Mutating a nanobody against an AlpA family transcriptional regulator

The starting design was a 126-residue nanobody that sat against a helix and a neighbouring loop of its target, an AlpA family transcriptional regulator. Every structure and binding effect described here was computed, not measured.

Target sequence: MERLLTIRDVEQLTGFKKSSVYSFIEAGDFPKPIKIGRSSRWPSGDISDWIHETIQRGRAADLTKEVV

Starting nanobody: DVQLVESGGGLVQAGGSLRVSCAASGRTSYLENMGWFRQAPGKEREFVAAINVNDGSTYYADSVKGRFTISRDSAKNTVYLQMNSLKPEDTAVYYCAAVGKFFKSDPRRLADYYYWGQGTQVTVSS

Here is the predicted structure of the unmutated complex.
């Protein structure tokens, strides 16, 4: 089921603190939240996909470092 | 996860044409760029072509412009590379590659891709 996550939910799921999460967003390396009024929410699917992408990106680094 | 499966490789005479396909399956909703790299024996893997699967923008290495065309079937997350006017120097293993949307990436840059297929052999005889 898709859910709208709070920043606290995102911290719990990713293991990163709020300040790190917003730094990643500013760098273009994290899902942007949906704004609902003044509140920020993340679709749970985006956070799940970001986690999977992060894992795969890290595993691929060993292979690509030798080529580049 | 994402799995990439190439198909359509083979042996072809110089001046001929070949079409290779790459089917992405699994958690494909966050993919941004898909592309083709190739590696000839004893050489480095090099960029061939890429497409942004969300907006359709295409990118080509100078060595293949005008001869190769990359396209997509967005309904099935399949990318095609039509290779025309083939030359012996195009002989290589052609690898499909993909990268997601949650990290900045350059569609031409090999190091930015982290999903890879197992490759399909293309051999162009003289």
């Amino acid at each position: 089921m898709e859910r709208l996550l709070t920043i606290r939910d995102v911290e719990q799921l990713t293991g990163f603190k709020k300040s790190s999460v917003y730094s990643f967003i500013e760098a273009g390396d994290f899902p942007k939240p949906i704004k609902i009024g003044r509140s920020s929410r993340w679709p749970s699917g985006d956070i799940s996909d970001w986690i999977h992408e992060t894992i795969q990106r890290g595993r691929a680094a060993d292979l690509t470092k030798e080529v580049v | 996860d994402v799995q990439l499966v190439e198909s359509g490789g083979g042996l072809v005479q110089a001046g001929g044409s070949l079409r290779v396909s790459c089917a992405a399956s699994g958690r494909t909703s966050y993919l941004e760029n898909m592309g083709w790299f190739r590696q000839a024996p004893g050489k480095e893997r090099e960029f061939v072509a890429a497409i942004n699967v969300n907006d359709g923008s295409t990118y080509y290495a100078d060595s293949v412009k005008g001869r190769f065309t990359i396209s997509r079937d967005s309904a099935k997350n399949t990318v095609y590379l039509q290779m025309n006017s083939l030359k012996p120097e195009d002989t290589a293993v052609y690898y499909c590659a993909a990268v997601g949307k949650f990290f900045k990436s350059d569609p031409r840059r090999l190091a930015d891709y982290y999903y890879w297929g197992q490759g399909t052999q293309v051999t162009v005889s003289s």

Residues are numbered sequentially along each chain, not by an antibody scheme. In the nanobody's CDR1 loop, Arg27 formed a salt bridge with target Asp49, and Tyr30 lay against target Asp49 and Glu53. In CDR3, Phe102 and Phe103 both met target Trp50, while the backbone of Phe102 and Lys104 hydrogen-bonded to the target loop. Further along, binder Tyr114 hydrogen-bonded to target Glu53 and rested on Gln56 and Arg57, with binder Tyr115 also touching Gln56. Each round mutated the best design so far, called the parent.

Round 1 changed alanine 111 to glutamate in CDR3, and the mutation was predicted to be neutral. Neither side chain kept steady contact with the target, so the new charge probably had little to act on. The parent stayed.

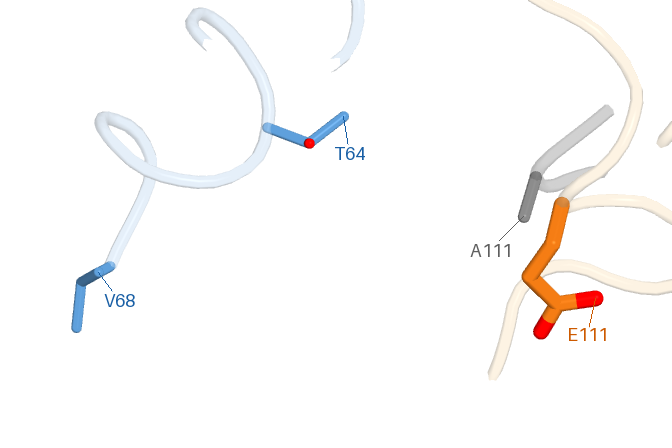
Alanine 111 to glutamate near target Thr64 and Val68, with the old side chain gray, the new one orange and target residues blue. These views use one predicted model apiece and draw its polar contacts as dashes; the text follows the consensus of the predictions, so the two can differ.

Round 2 took phenylalanine 103 to tryptophan, and the predicted effect was positive. Tryptophan kept the contacts with target Asp29, Trp50, Glu53, Thr54 and Arg57, reached Phe24 and added a hydrogen bond to Thr54. Its larger ring system carries an NH donor that phenylalanine lacks, and both features plausibly helped. This design became the parent.

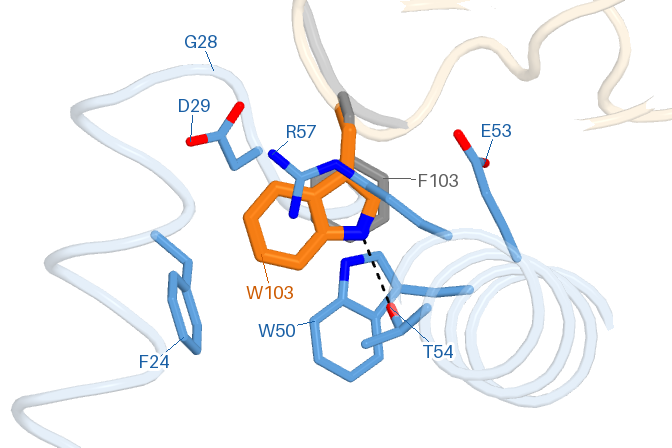
Phenylalanine 103 to tryptophan, with target Phe24, Trp50 and Thr54.

In round 3, tyrosine 114 to asparagine scored below the parent. The small amide hydrogen-bonded to target Glu53 and Arg57 but no longer lay against Gln56, and binder Trp103 lost touch with target Phe24. New hydrogen bonds, here and elsewhere, apparently could not make up for the lost packing.

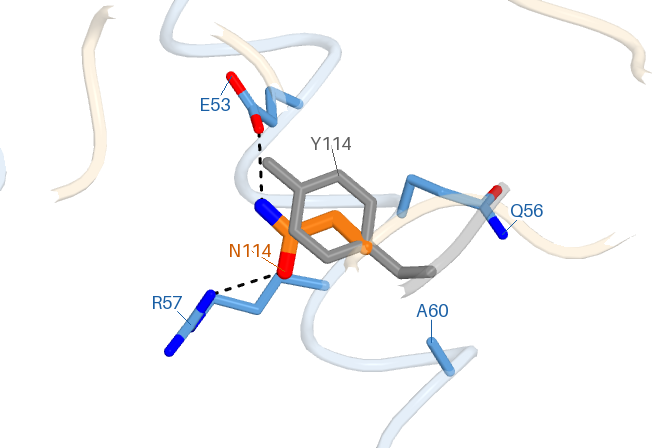
Tyrosine 114 to asparagine, with target Glu53, Gln56 and Arg57.

Round 4 combined tyrosine 30 to leucine with tyrosine 115 to phenylalanine, a pair predicted to be beneficial. Leu30 still touched target Asp49 and Glu53, and Phe115 still touched Gln56. Nearby, binder Phe102 gained packing against target Glu53, while binder Ser29 lost a hydrogen bond to Asp49. Neither tyrosine had hydrogen-bonded to the target, so their hydroxyls may have been dispensable, but the gain cannot be assigned to either mutation. Both were carried forward alongside Trp103.

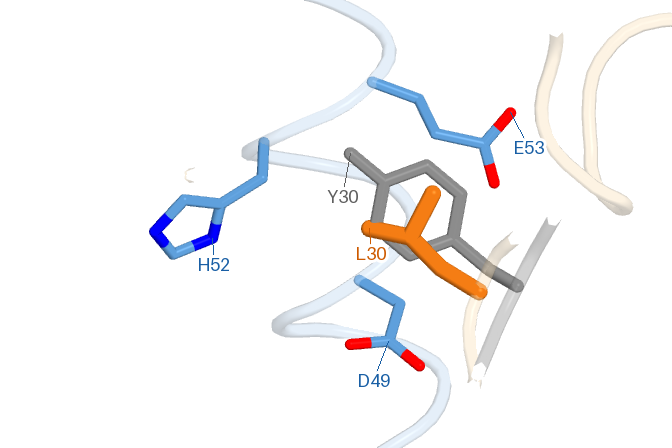
Tyrosine 30 to leucine, with target Asp49, His52 and Glu53.

Round 5 paired leucine 30 to phenylalanine with tyrosine 114 to glutamine. The predicted effect was strongly negative. The new ring at position 30 reached target His52, but Gln114 touched only Arg57, giving up tyrosine's packing and hydrogen bonds at Glu53 and Gln56. That thinner coverage of the helix may have contributed, and the pair was dropped.

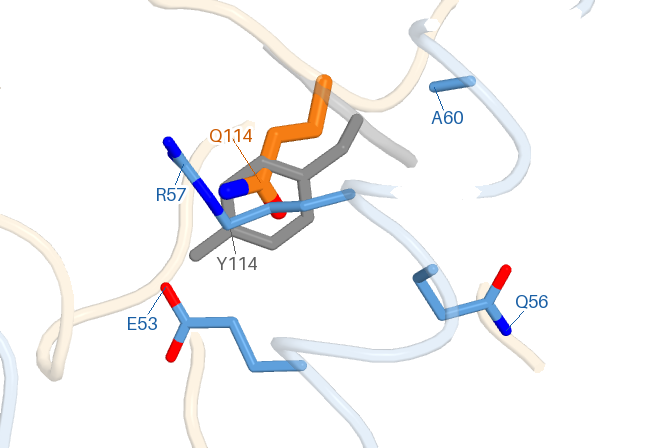
Tyrosine 114 to glutamine, with target Glu53, Gln56 and Arg57.

With arginine 27 to lysine and glycine 100 to arginine, round 6 scored far below the parent. Arg27 had hydrogen-bonded to target Ser48, paired with Asp49 and leaned on His52, while Gly100 in CDR3 only grazed Glu53. The variant could not be placed reliably on the target, leaving its contacts unknown. Lysine keeps the charge but lacks arginine's flat, branched tip, and a long side chain at position 100 might crowd the loop.

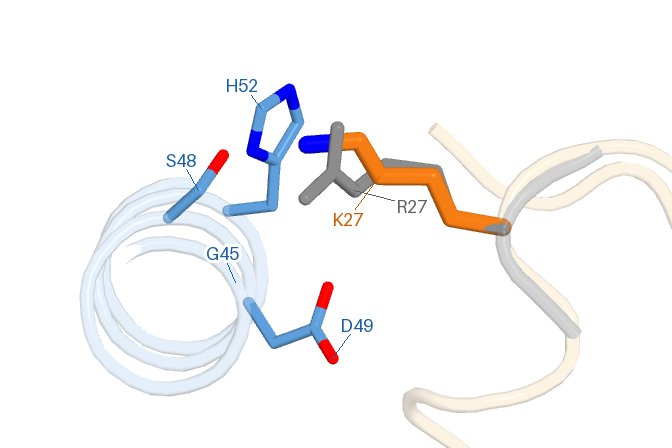
Arginine 27 to lysine, overlaid on the parent's pose, with target Ser48, Asp49 and His52.

Round 7 tried leucine 30 to phenylalanine alone, which was predicted to be deleterious. The ring again added target His52, but binder Phe102 stopped packing against Glu53, and binder Tyr114 lost its backbone hydrogen bond with Gln56. Extra bulk here seemed to unsettle contacts elsewhere. The drop was smaller than in round 5, suggesting that Gln114 had added a cost of its own.

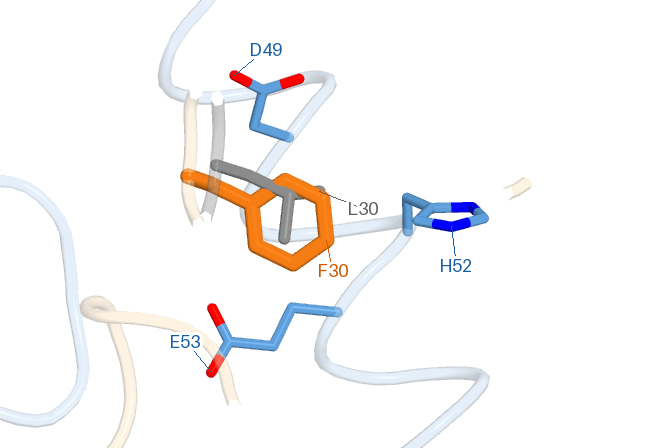
Leucine 30 to phenylalanine, with target Asp49, His52 and Glu53.

Round 8 changed serine 29 to leucine and tryptophan 103 to aspartate, with a large negative predicted effect. No dependable binding arrangement emerged. Binder Ser29 had only brushed target Asp49, whereas Trp103 had spanned the space between target loop and helix. Aspartate would remove that aromatic surface and put a negative charge near target Asp29, although the leucine may also have mattered.

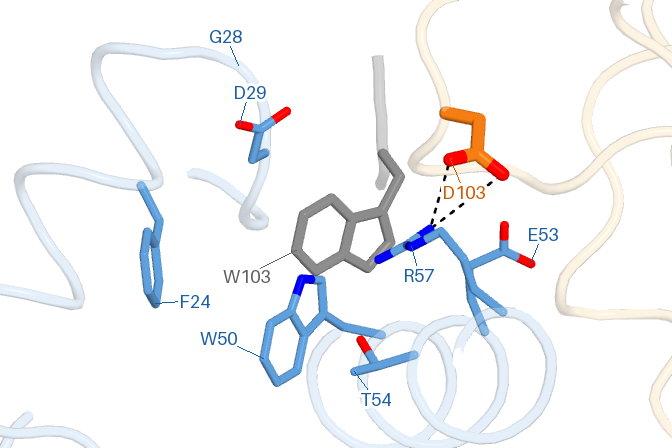
Tryptophan 103 to aspartate, with target Phe24, Asp29 and Trp50.

In round 9, glycine 100 to glutamate and tyrosine 113 to serine were together predicted to be strongly deleterious. The original residues had made only marginal contact with target Glu53 and Ala60, respectively, and the variant's placement was uncertain, so contacts do not explain the result. Repulsion from Glu53 or an altered CDR3 shape might.

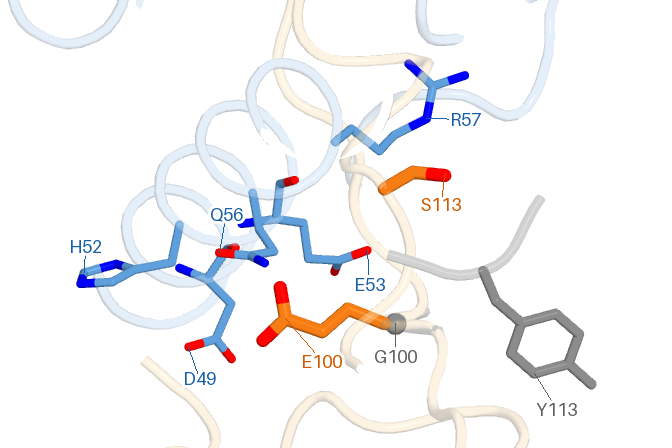
Tyrosine 113 to serine and glycine 100 to glutamate, overlaid on the parent's pose, with target Glu53, Gln56 and Arg57.

Round 10, tyrosine 114 to histidine, scored below the parent. Histidine stayed against target Gln56 and Arg57 and added Ala60, but lost both packing and hydrogen bonding with Glu53. Binder Leu30 and Phe102 also ceased to pack against that glutamate. The shorter ring appeared unable to cover the same stretch of helix as tyrosine.

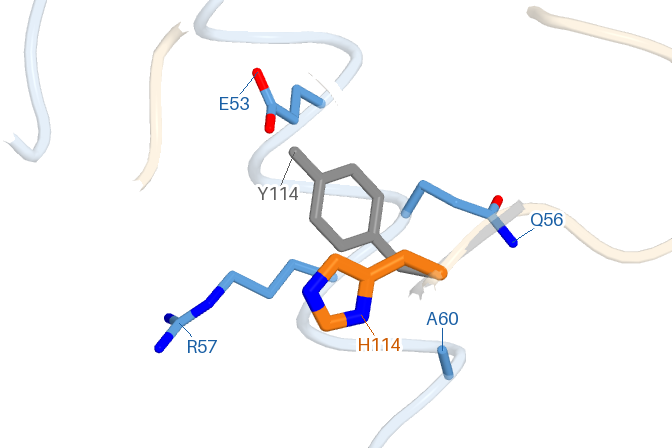
Tyrosine 114 to histidine, with target Glu53, Gln56, Arg57 and Ala60.

For leucine 30 to asparagine in round 11, the predicted effect was negative. Asparagine gained a hydrogen bond to target Asp49 but let go of Glu53, and binder Trp103 lost target Phe24. Taken with round 7, this suggested that a medium-sized nonpolar side chain suited the spot, perhaps by resting on the carbon portions of the acidic side chains.

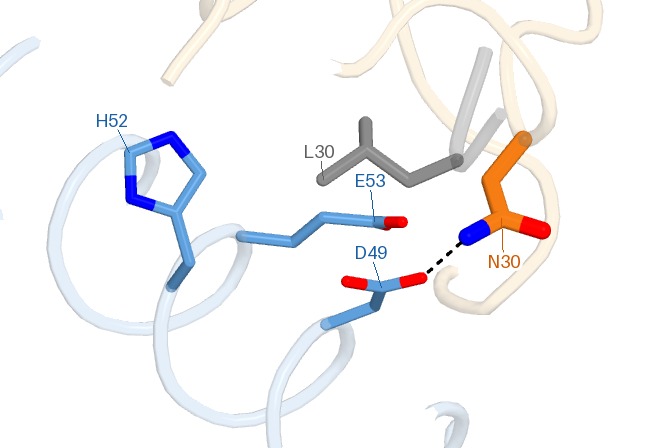
Leucine 30 to asparagine, with target Asp49, His52 and Glu53.

Round 12 returned tryptophan 103 to phenylalanine and phenylalanine 115 to tyrosine, and it scored far below the parent. Position 103 regained packing with target Glu53 but lost Phe24 and the Thr54 hydrogen bond, while position 115 still touched Gln56. Hydrogen bonds from other binder residues to target Ser48 and Glu53 also disappeared. This agreed with round 2, without isolating either reversal.

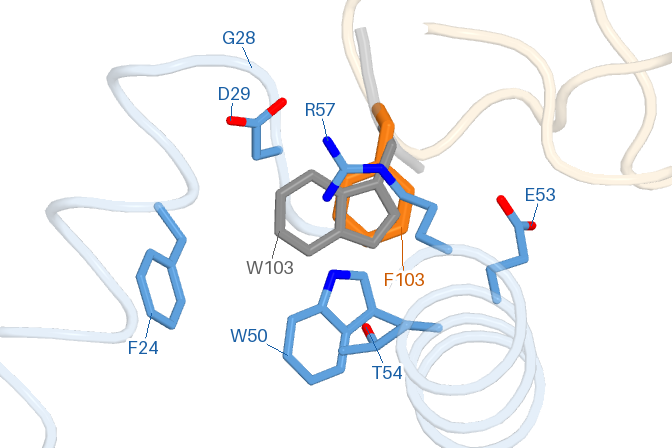
Tryptophan 103 to phenylalanine, with target Phe24, Trp50 and Thr54.

Round 13 brought glycine 100 to asparagine and tryptophan 103 to tyrosine, which were predicted to be highly deleterious as a pair. The modelled complex was too uncertain to show new contacts. Tyrosine may not reproduce tryptophan's fit between target Phe24 and Thr54, or the loop may need glycine's small size near Glu53.

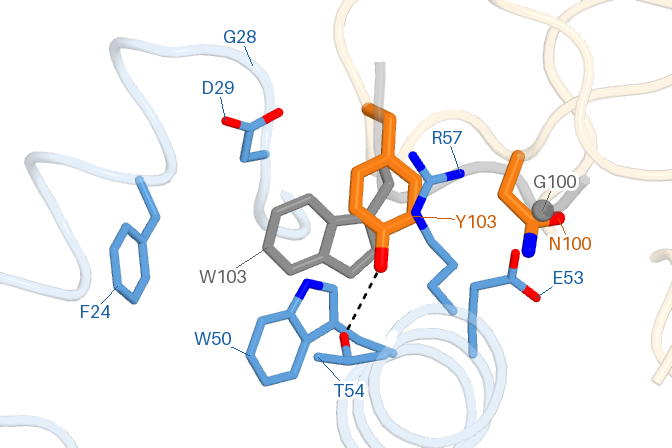
Tryptophan 103 to tyrosine and glycine 100 to asparagine, with target Phe24, Trp50, Glu53 and Thr54.

Round 14 changed leucine 30 to proline and phenylalanine 102 to tryptophan, and the predicted effect was negative. Proline kept target Asp49 but lost Glu53. Trp102 lay against the same target residues as before, including Pro31, Asp46 and Trp50, yet its main-chain hydrogen bond with target Phe30 was gone. The larger ring found no new partners, and either mutation could have shifted the fit.

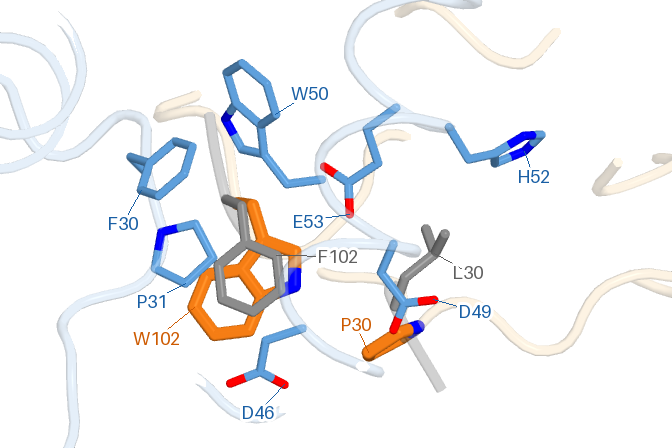
Phenylalanine 102 to tryptophan and leucine 30 to proline, with target Phe30, Pro31, Asp49 and Trp50.

In round 15, phenylalanine 102 to lysine with tryptophan 103 to isoleucine scored far below the parent. The variant had no trustworthy position on the target. Both rings that had met target Trp50 were gone, and a flexible charged chain beside a short branched one probably could not fill their space.

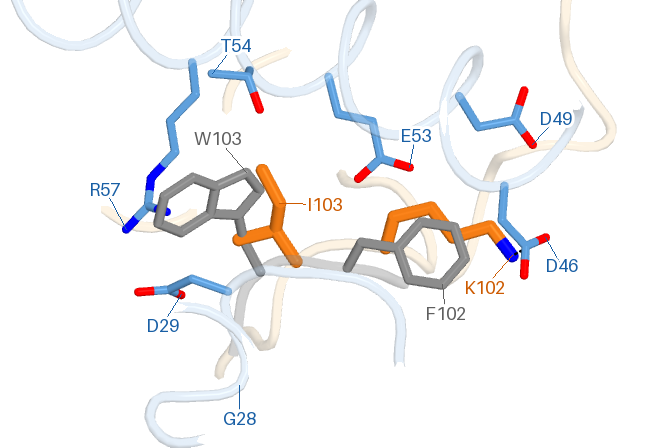
Phenylalanine 102 to lysine and tryptophan 103 to isoleucine, with target Asp29, Asp46, Asp49 and Glu53.

Round 16 combined glycine 100 to proline with phenylalanine 115 to isoleucine. The predicted effect was strongly negative, and the new contacts could not be established. Proline restricts the backbone where glycine allowed freedom, and isoleucine removes the ring that lay on target Gln56. Either could have been costly.

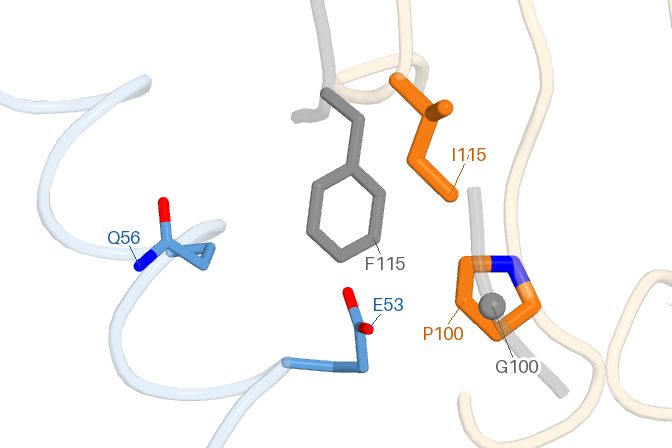
Phenylalanine 115 to isoleucine and glycine 100 to proline, overlaid on the parent's pose, with target Glu53 and Gln56.

The best design overall came from round 4 and carried tyrosine 30 to leucine, phenylalanine 103 to tryptophan and tyrosine 115 to phenylalanine. It scored far above the start, and its interface was predicted with moderate confidence.

Final nanobody: DVQLVESGGGLVQAGGSLRVSCAASGRTSLLENMGWFRQAPGKEREFVAAINVNDGSTYYADSVKGRFTISRDSAKNTVYLQMNSLKPEDTAVYYCAAVGKFWKSDPRRLADYYFWGQGTQVTVSS

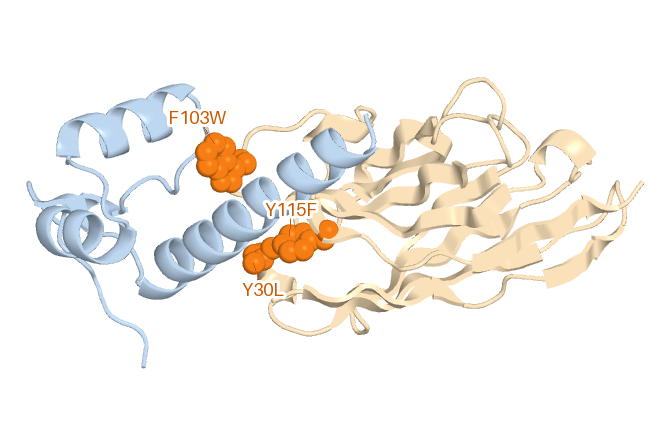
The final complex, with the target pale blue, the nanobody pale orange and the side chains that differ from the start as orange spheres.

Against this target, the predictions favored an aromatic pair in CDR3: phenylalanine at 102 against target Pro31 and Trp50, with its backbone bonded to the target loop, and tryptophan at 103 reaching Phe24 and hydrogen-bonding to Thr54. Along the helix, they favored tyrosine at 114 across target Glu53, Gln56 and Arg57, and leucine at 30 over a bulkier ring or a polar amide. Binder Arg27 paired with target Asp49 and binder Phe115 on Gln56 completed the modelled interface, although neither was tested alone.

The predictions argued against giving up the rings at 102 and 103, shortening the side chain at 114, or trading packing for extra hydrogen bonds. Keeping glycine at 100 also looked prudent: every variant that replaced it scored far below its parent, though each carried a second mutation.